Engineer: The target is the addiction module toxin RelE: MYEAVFSNEFKKQLKKLKKKDKSMYERLEKKIKNILIEPSHFKHLRNVLKDEQRTQLGPFVLRFKVSENRIYFITFRHHDFAY

The starting design is an antibody Fv, numbered sequentially along each chain: VH: EVQLVESGGGLVQPGGSLRLSCAASGFTLSDYYIHWVRQAPGKGLEWVASIFAGDGDTYYADSVKGRFTISADTSKNTAYLQMNSLRAEDTAVYYCARSAGLNFAYWGQGTLVTVSS VL: DIQMTQSPSSLSASVGDRVTITCRASQRVSDSSDVAWYQQKPGKAPKLLIYSTSRLYSGVPSRFSGSRSGTDFTLTISSLQPEDFATYYCQQESIILPGTFGQGTKVEIK

A model of the two together, with the target as the first chain:
């Protein structure tokens, strides 16, 4: 099982989401738990930072990075603003 | 082998201060969250504070905000809990724990803090 | 923000009995809500048994199981062993702050 680490931006996005769209917050929470159990099931994109991965949740993109026993959750943004 | 060893507990008067240590071995402290969880005599478990030692991000239970400070010294692989303005209700065994995912998989043996006149 | 209320507070049972402990959320919980279960023996630190509601932690005997029905989370010991006499705690799993613990259920020998 992997250790979850959340960026400051991600924490802000979670706070906003919990207030404004509780249903999406709950879906994101479930997705995060599933990623921590088996991160290899999720899409990823190569970039200059290496090993950064992405997955979709409706119109949103969840960006995360797997490093050793840790998963860094970077952002959760609408796909128009995720890149 | 992952190990956590608490120290620094003892008897202190109300209003006093005490600093607890959590010496970690078998893992690099800066890669994980470290938590303090306390248990009053004959009572249940209460989360107190957490730190991600890698970036210094901290969280506190409402019951201790403003009085307790969690910190870490990654060069010593040790986390600390500075407890100020101690009250009788702070009397407890204090455990440090490391997460595995969202859960407390590794615990120290605990250190007793007694706040009494 | 969600309190976890365990029941019963204590129970007496014999070796070989099936034991069920319930942890109930004080408010509506989402389908994504999960709990962990811990065992604690006197003078010892808690030991993680179950995470994500139903997943056995490494090294935990298969007689332990976890499940959920609505706002009720259940720990079951299918055939109680002498070493299972202990206090059991549930904890809400939370993605940012550690969740609250239940008050505990003491399992005693009959």
């Amino acid at each position: 099982m992997y250790e979850a680490v959340f960026s400051n931006e991600f924490k802000k996005q979670l706070k906003k989401l919990k207030k404004k769209d509780k249903s999406m917050y709950e879906r994101l929470e479930k997705k995060i738990k599933n990623i921590l159990i088996e991160p290899s099931h999720f899409k990823h994109l190569r970039n200059v930072l290496k090993d950064e991965q992405r997955t979709q949740l409706g119109p949103f993109v969840l960006r995360f990075k797997v490093s050793e026993n840790r998963i860094y959750f970077i952002t959760f943004r609408h796909h128009d603003f995720a890149y | 082998e992952v190990q956590l060893v608490e120290s620094g507990g003892g008897l202190v008067q109300p209003g006093g201060s005490l600093r607890l240590s959590c010496a970690a071995s078998g893992f690099t402290l800066s890669d994980y969250y470290i938590h303090w969880v306390r248990q009053a005599p004959g009572k249940g478990l209460e989360w107190v504070a957490s730190i991600f030692a890698g970036d210094g991000d901290t969280y506190y239970a409402d019951s201790v905000k403003g009085r307790f400070t969690i910190s870490a010294d990654t060069s010593k692989n040790t986390a600390y809990l500075q407890m100020n303005s101690l009250r009788a209700e702070d009397t407890a065994v204090y455990y440090c724990a490391r997460s595995a995912g969202l859960n407390f998989a590794y615990w120290g043996q605990g250190t007793l803090v007694t706040v009494s006149s | 923000d969600i309190q976890m209320t365990q029941s019963p507070s204590s129970l007496s049972a014999s070796v070989g009995d099936r034991v069920t402990i319930t942890c109930r959320a004080s408010q509506r919980v989402s389908d994504s809500s999960d709990v962990a279960w811990y065992q604690q023996k006197p003078g010892k630190a808690p030991k993680l048994l179950i995470y994500s509601t139903s997943r056995l932690y490494s090294g935990v005997p298969s007689r332990f199981s976890g499940s959920r029905s609505g706002t009720d989370f259940t720990l079951t010991i299918s055939s109680l062993q002498p070493e299972d006499f202990a206090t059991y705690y549930c904890q809400q799993e939370s993605i940012i702050l550690p969740g609250t613990f239940g008050q505990g259920t003491k399992v005693e020998i009959k």

How does it sit?

Analyst: The heavy chain lies along the target's first strand, around E3 and V5, and reaches K11 and R70. The light chain covers the neighbouring helices, with light-chain I95 and I96 against target L14 and light-chain D34 paired with target K33. All structures and binding outcomes here are computed, not measured.

Engineer: Is heavy-chain Y32R with light-chain I95V a predicted downgrade from the start?

Analyst: No, essentially a lateral move. The arginine forms a salt bridge with target E3 but sits near the like charge of R70, so the effects may cancel. The valine stays against target E29 and I32, trading L14 for F6.

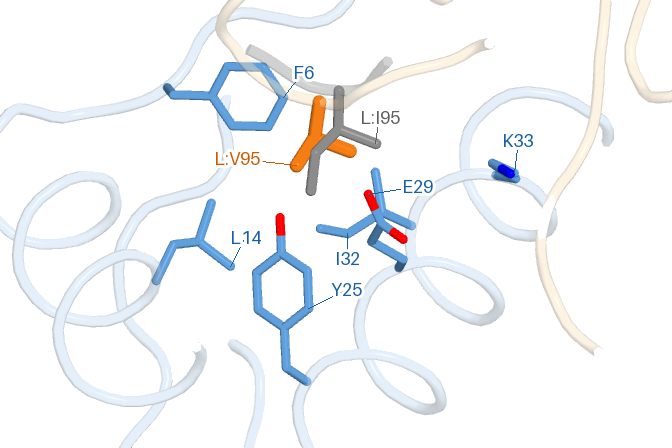
Light-chain I95V near target F6, L14, E29 and I32, with the old side chain gray, the new one orange and target residues blue. Only one of the repeated predictions is pictured each time, with dashes for its possible hydrogen bonds; a bond that most other predictions lack is treated as absent in the text.

Engineer: Does heavy-chain Y33S with light-chain R55A disrupt the predicted association?

Analyst: Yes, and no reliable pose emerges. The tyrosine only grazes target residues E3 to F6 and K11, while the arginine rests on I37. Shrinking both may remove support, but their shares can't be separated.

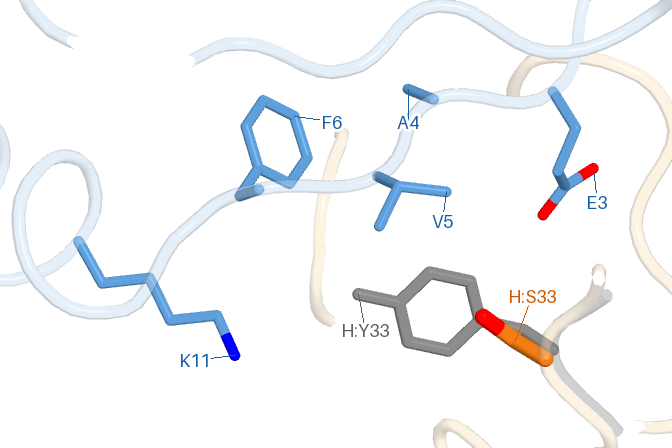
Heavy-chain Y33S laid onto the earlier pose, near target E3, V5, F6 and K11.

Engineer: Is heavy-chain A100W with light-chain R55Y predicted to bind more strongly?

Analyst: No, more weakly, and its placement is uncertain. Tryptophan may be too bulky where alanine skims target M1 and E3, though replacing the arginine beside target I37 could also be responsible.

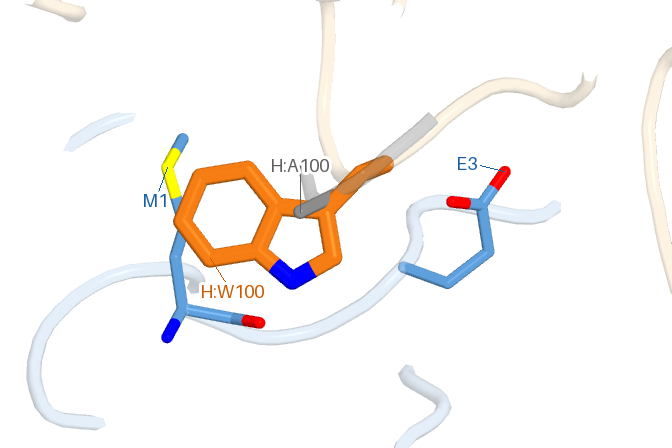
Heavy-chain A100W near target M1 and E3.

Engineer: True or false: heavy-chain A100G/N103P lowers predicted binding.

Analyst: False; it holds about level. The glycine remains at the edge of contact, and the proline settles against target M1 without an evident benefit.

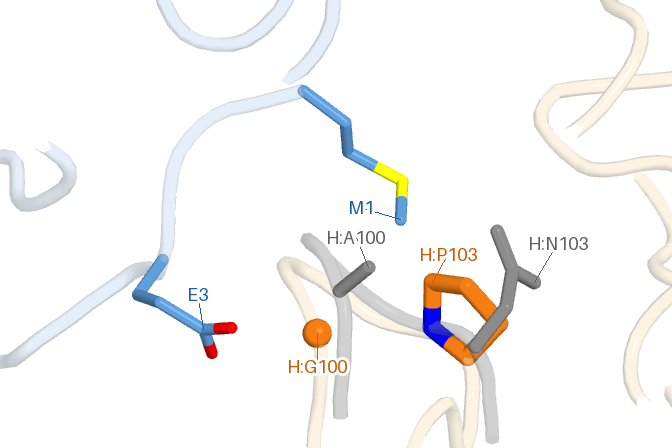
Heavy-chain A100G/N103P near target M1 and E3.

Engineer: Should heavy-chain D31K with light-chain S30G count as a downgrade?

Analyst: No, the prediction hardly moves. Reversing the charge exchanges a salt bridge with target R70 for one with E68, so either sign finds a partner. The glycine gives up most of the contact with target E26.

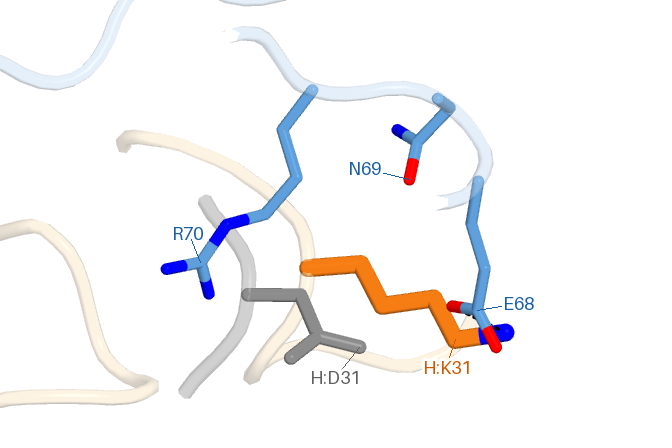
Heavy-chain D31K near target E68, N69 and R70.

Engineer: Does heavy-chain F52L/D57N disrupt association?

Analyst: No, modelled association is about unchanged. Packing on target V5 fades and the salt bridge with K11 goes. A new hydrogen bond from heavy-chain D55 to target Y72 may compensate.

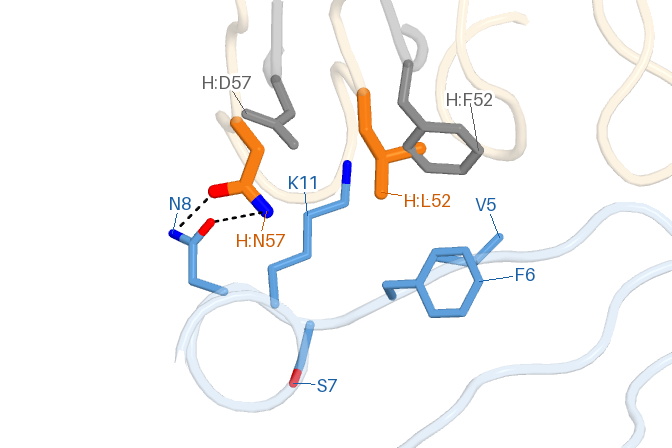
Heavy-chain F52L/D57N near target V5, F6 and K11.

Engineer: Is heavy-chain Y33R with light-chain I95E a stronger binder?

Analyst: No, it is predicted to be far weaker, with no dependable pose. The glutamate replaces an isoleucine lying against target L14, I32 and acidic E29, probably a poor place for negative charge. Losing the heavy-chain tyrosine may contribute too.

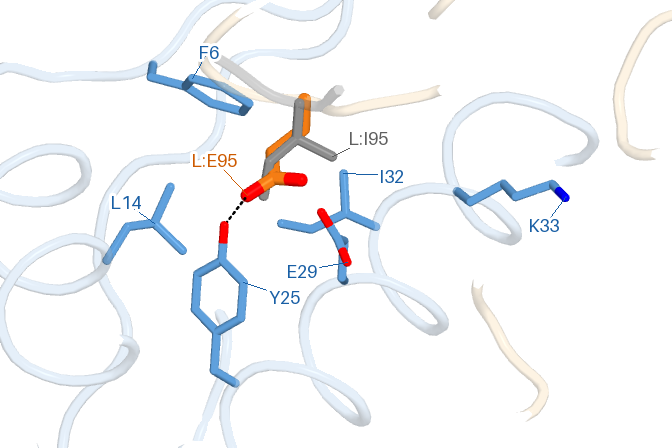
Light-chain I95E near target L14, E29 and I32.

Engineer: True or false: light-chain S32R/E93Y reduces predicted binding.

Analyst: False; it does about as well. The arginine loses the serine's hydrogen bonds to target E29 and K33, lying instead along E26, K30 and the similarly charged R27. The tyrosine gains packing and a backbone hydrogen bond at K33, perhaps offsetting that.

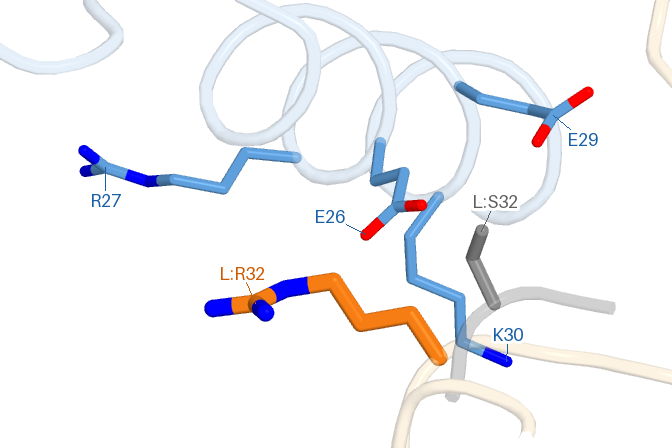
Light-chain S32R near target E26, R27, E29 and K30.

Engineer: Is light-chain S33T/I96E a downgrade?

Analyst: No, a predicted upgrade, and it becomes the best design so far. The threonine, like the serine, scarcely reaches target K33. The glutamate leaves target F6 and L14 for a salt bridge with K18 and a hydrogen bond to Y25. That plausibly explains the gain, though the mutations aren't separated.

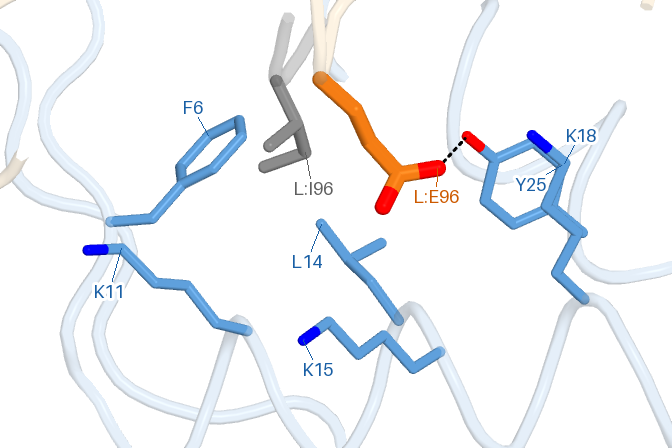
Light-chain I96E near target F6, L14, K18 and Y25.

Engineer: On that new base, does heavy-chain S99L with light-chain S30I disrupt association?

Analyst: Yes, in the prediction it does. Leucine touches target E3 but cannot hydrogen-bond to it as serine does. Isoleucine keeps the contact with target E26, while nearby light-chain S32 loses its hold on E29. Those polar losses may be the cost.

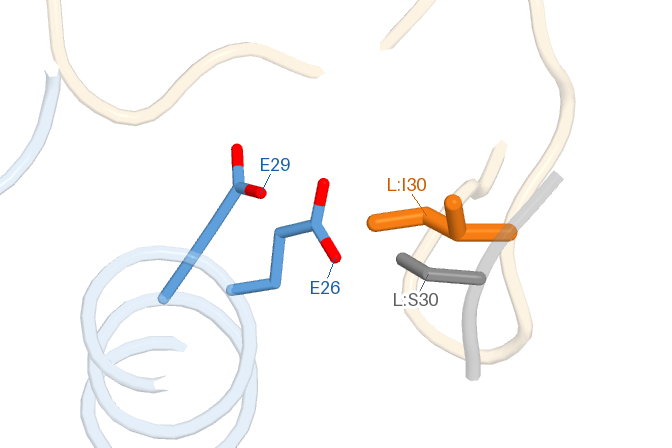
Light-chain S30I near target E26 and E29.

Engineer: Is heavy-chain D57Y with light-chain E96W stronger?

Analyst: Yes, predicted stronger, and both mutations carry forward. Salt bridges to target K11 and K18 give way to tyrosine lying on K11 and hydrogen-bonding to K15, and tryptophan covering K11, L14 and K15. Lysine's long hydrocarbon stem can suit aromatic rings. Heavy-chain D55 also takes over the salt bridge with K11.

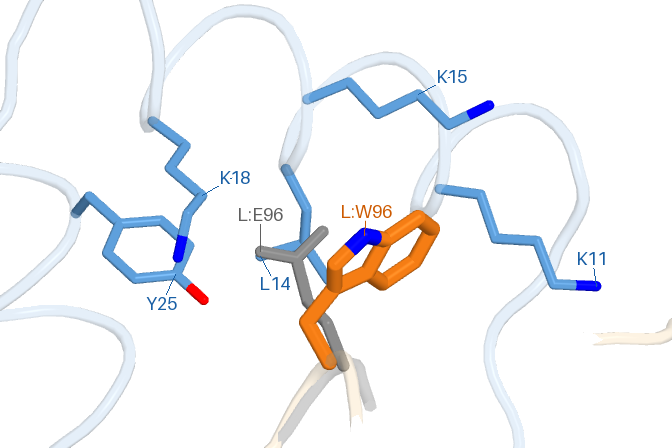
Light-chain E96W near target K11, L14, K15 and K18.

Engineer: True or false: light-chain S30N/Y57E falls short of the best design so far.

Analyst: True, predicted binding drops sharply. Asparagine adds a hydrogen bond to target E26, but glutamate abandons the tyrosine's contact with M1, and heavy-chain A100 and N103 lose M1 too. Uncovering that hydrophobic methionine is the likelier cause.

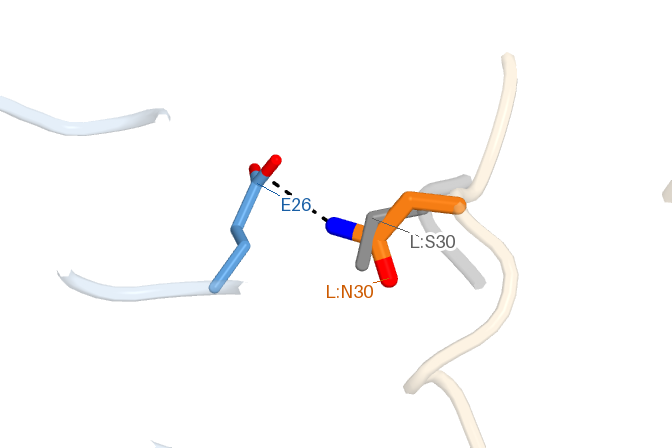
Light-chain S30N near target E26.

Engineer: Is heavy-chain Y32V with light-chain Y51S a downgrade?

Analyst: Yes, a large one in the prediction. Valine still meets target E3 but loses the tyrosine's hydrogen bond to N69, and serine hardly reaches M1. Heavy-chain hydrogen bonds to target E3 and A4 also disappear, and a new salt bridge from heavy-chain R98 to E3 doesn't rescue it.

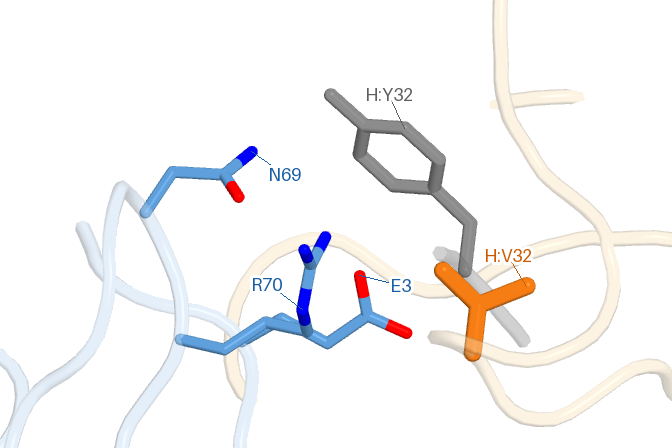
Heavy-chain Y32V near target E3, N69 and R70.

Engineer: Does heavy-chain S99Q/L102E disrupt association?

Analyst: Yes, severely by the prediction, which yields no trustworthy pose. Glutamate puts a charge where leucine nestles against target K33 and L36, and glutamine may be too long to mimic the serine's bond to E3.

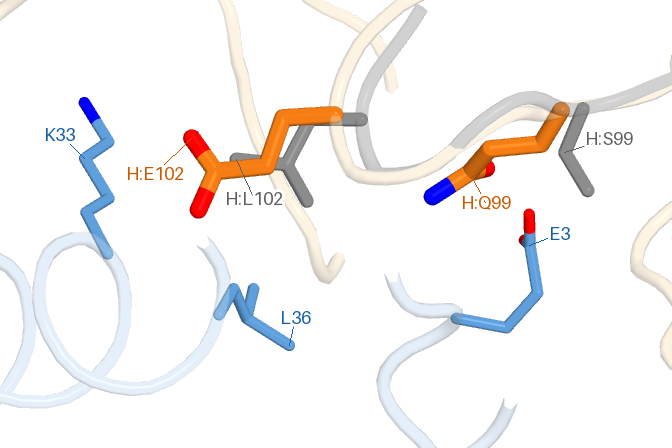
Heavy-chain S99Q/L102E laid onto the earlier pose, near target E3, K33 and L36.

Engineer: Is light-chain S32G/Y51R stronger?

Analyst: No, it is expected to be much weaker. Glycine keeps the backbone bond to target K33 but loses E29 and K30. Arginine barely meets target M1, and three other binder residues lose that methionine, again suggesting that covering it matters.

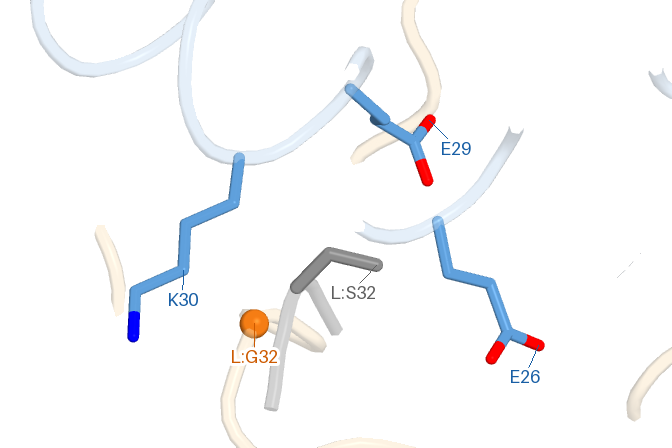
Light-chain S32G near target E26, E29 and K30.

Engineer: True or false: heavy-chain F52V/G101V weakens predicted binding.

Analyst: True, by a wide margin. Position 52 loses target V5. Position 101 gains contact with target A4 and F6 but gives up its backbone hydrogen bond to E3, and neighbouring bonds to the strand vanish. A branched side chain may hinder the loop's close approach.

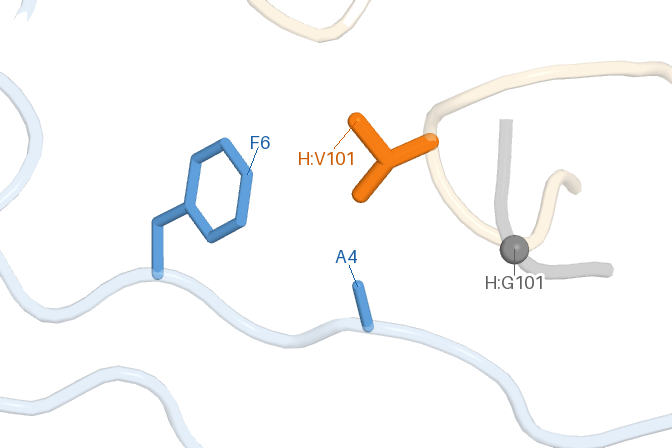
Heavy-chain G101V near target A4 and F6, with the old binder laid onto the new pose.

Engineer: Is heavy-chain A100G with light-chain D34T a downgrade?

Analyst: No, a predicted upgrade, and it is now the best design so far. Threonine replaces the salt bridge to target K33 with a hydrogen bond and packing. Glycine loosens contact with target M1, while heavy-chain Y33 settles on V5 and bonds to the F6 backbone. A100G was neutral alongside heavy-chain N103P, which hints at the threonine without isolating it.

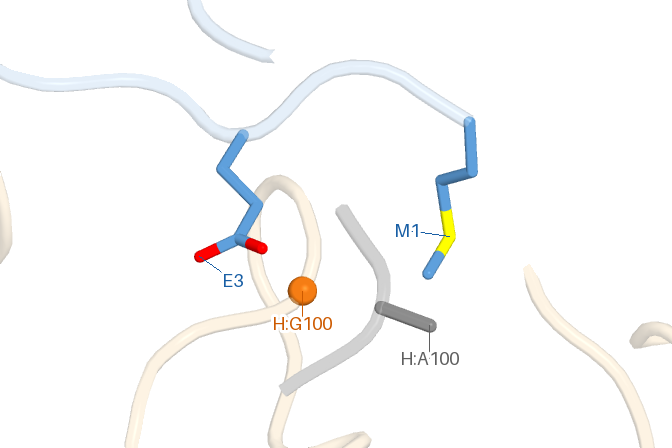
Heavy-chain A100G near target M1 and E3.

Engineer: Does heavy-chain G100Y/G101Y disrupt association?

Analyst: Yes, modelled association suffers. Both rings reach target M1, and the second also meets K33, L36 and I37. However, the backbone bond to target Y2 goes, as do contacts from heavy-chain L102 and light-chain T34 and L48. The rings seem to displace useful packing.

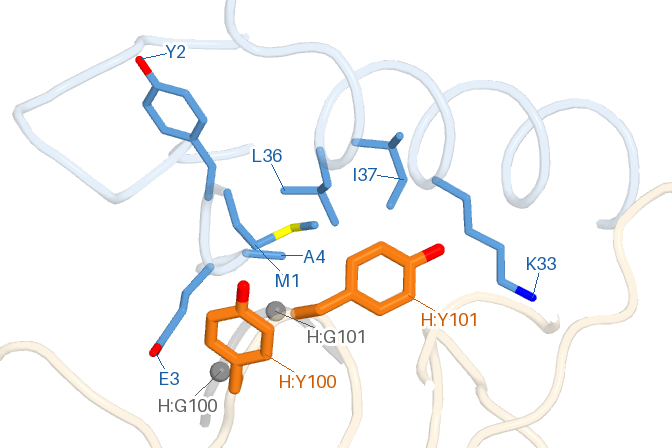
Heavy-chain G100Y/G101Y near target M1, Y2, K33, L36 and I37.

Engineer: Which design is best overall?

Analyst: The one with heavy-chain D57Y/A100G and light-chain S33T/D34T/I96W. Its interface is confidently modelled, and it is predicted to bind far better than the start: VH: EVQLVESGGGLVQPGGSLRLSCAASGFTLSDYYIHWVRQAPGKGLEWVASIFAGDGYTYYADSVKGRFTISADTSKNTAYLQMNSLRAEDTAVYYCARSGGLNFAYWGQGTLVTVSS VL: DIQMTQSPSSLSASVGDRVTITCRASQRVSDSTTVAWYQQKPGKAPKLLIYSTSRLYSGVPSRFSGSRSGTDFTLTISSLQPEDFATYYCQQESIWLPGTFGQGTKVEIK

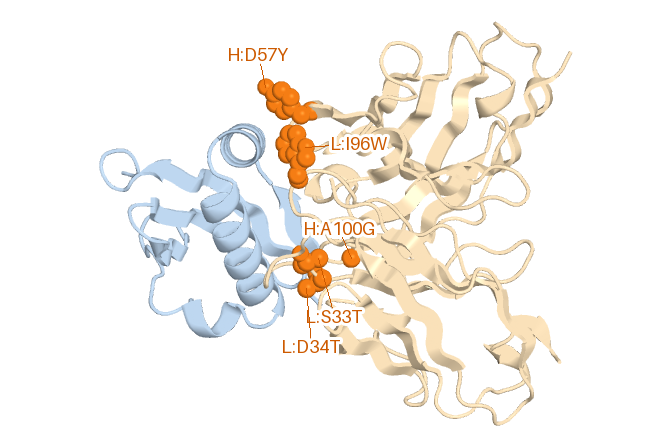
The final complex, target pale blue and binder pale orange, with side chains that differ from the start as orange spheres.

Engineer: What does this target want from a binder?

Analyst: Since the mutations come in pairs, single-position preferences are inferences. Along the target's first strand, the predictions favor small residues at heavy-chain 99 to 101, with glycine at 101 bonding to the backbone and heavy-chain Y33 beside V5 and F6. They favor light-chain Y51 and Y57 covering target M1, and nonpolar side chains at heavy-chain 102 and light-chain 95 against F6, L14, I32 and L36.

Around target K11 and K15 they favor aromatics at heavy-chain 57 and light-chain 96, and near E29 and K33, small hydroxyl-bearing residues at light-chain 32 and 34. They argue against charges in the hydrophobic contacts, stripping the tyrosines from M1, and adding bulk to the heavy-chain loop beside the strand.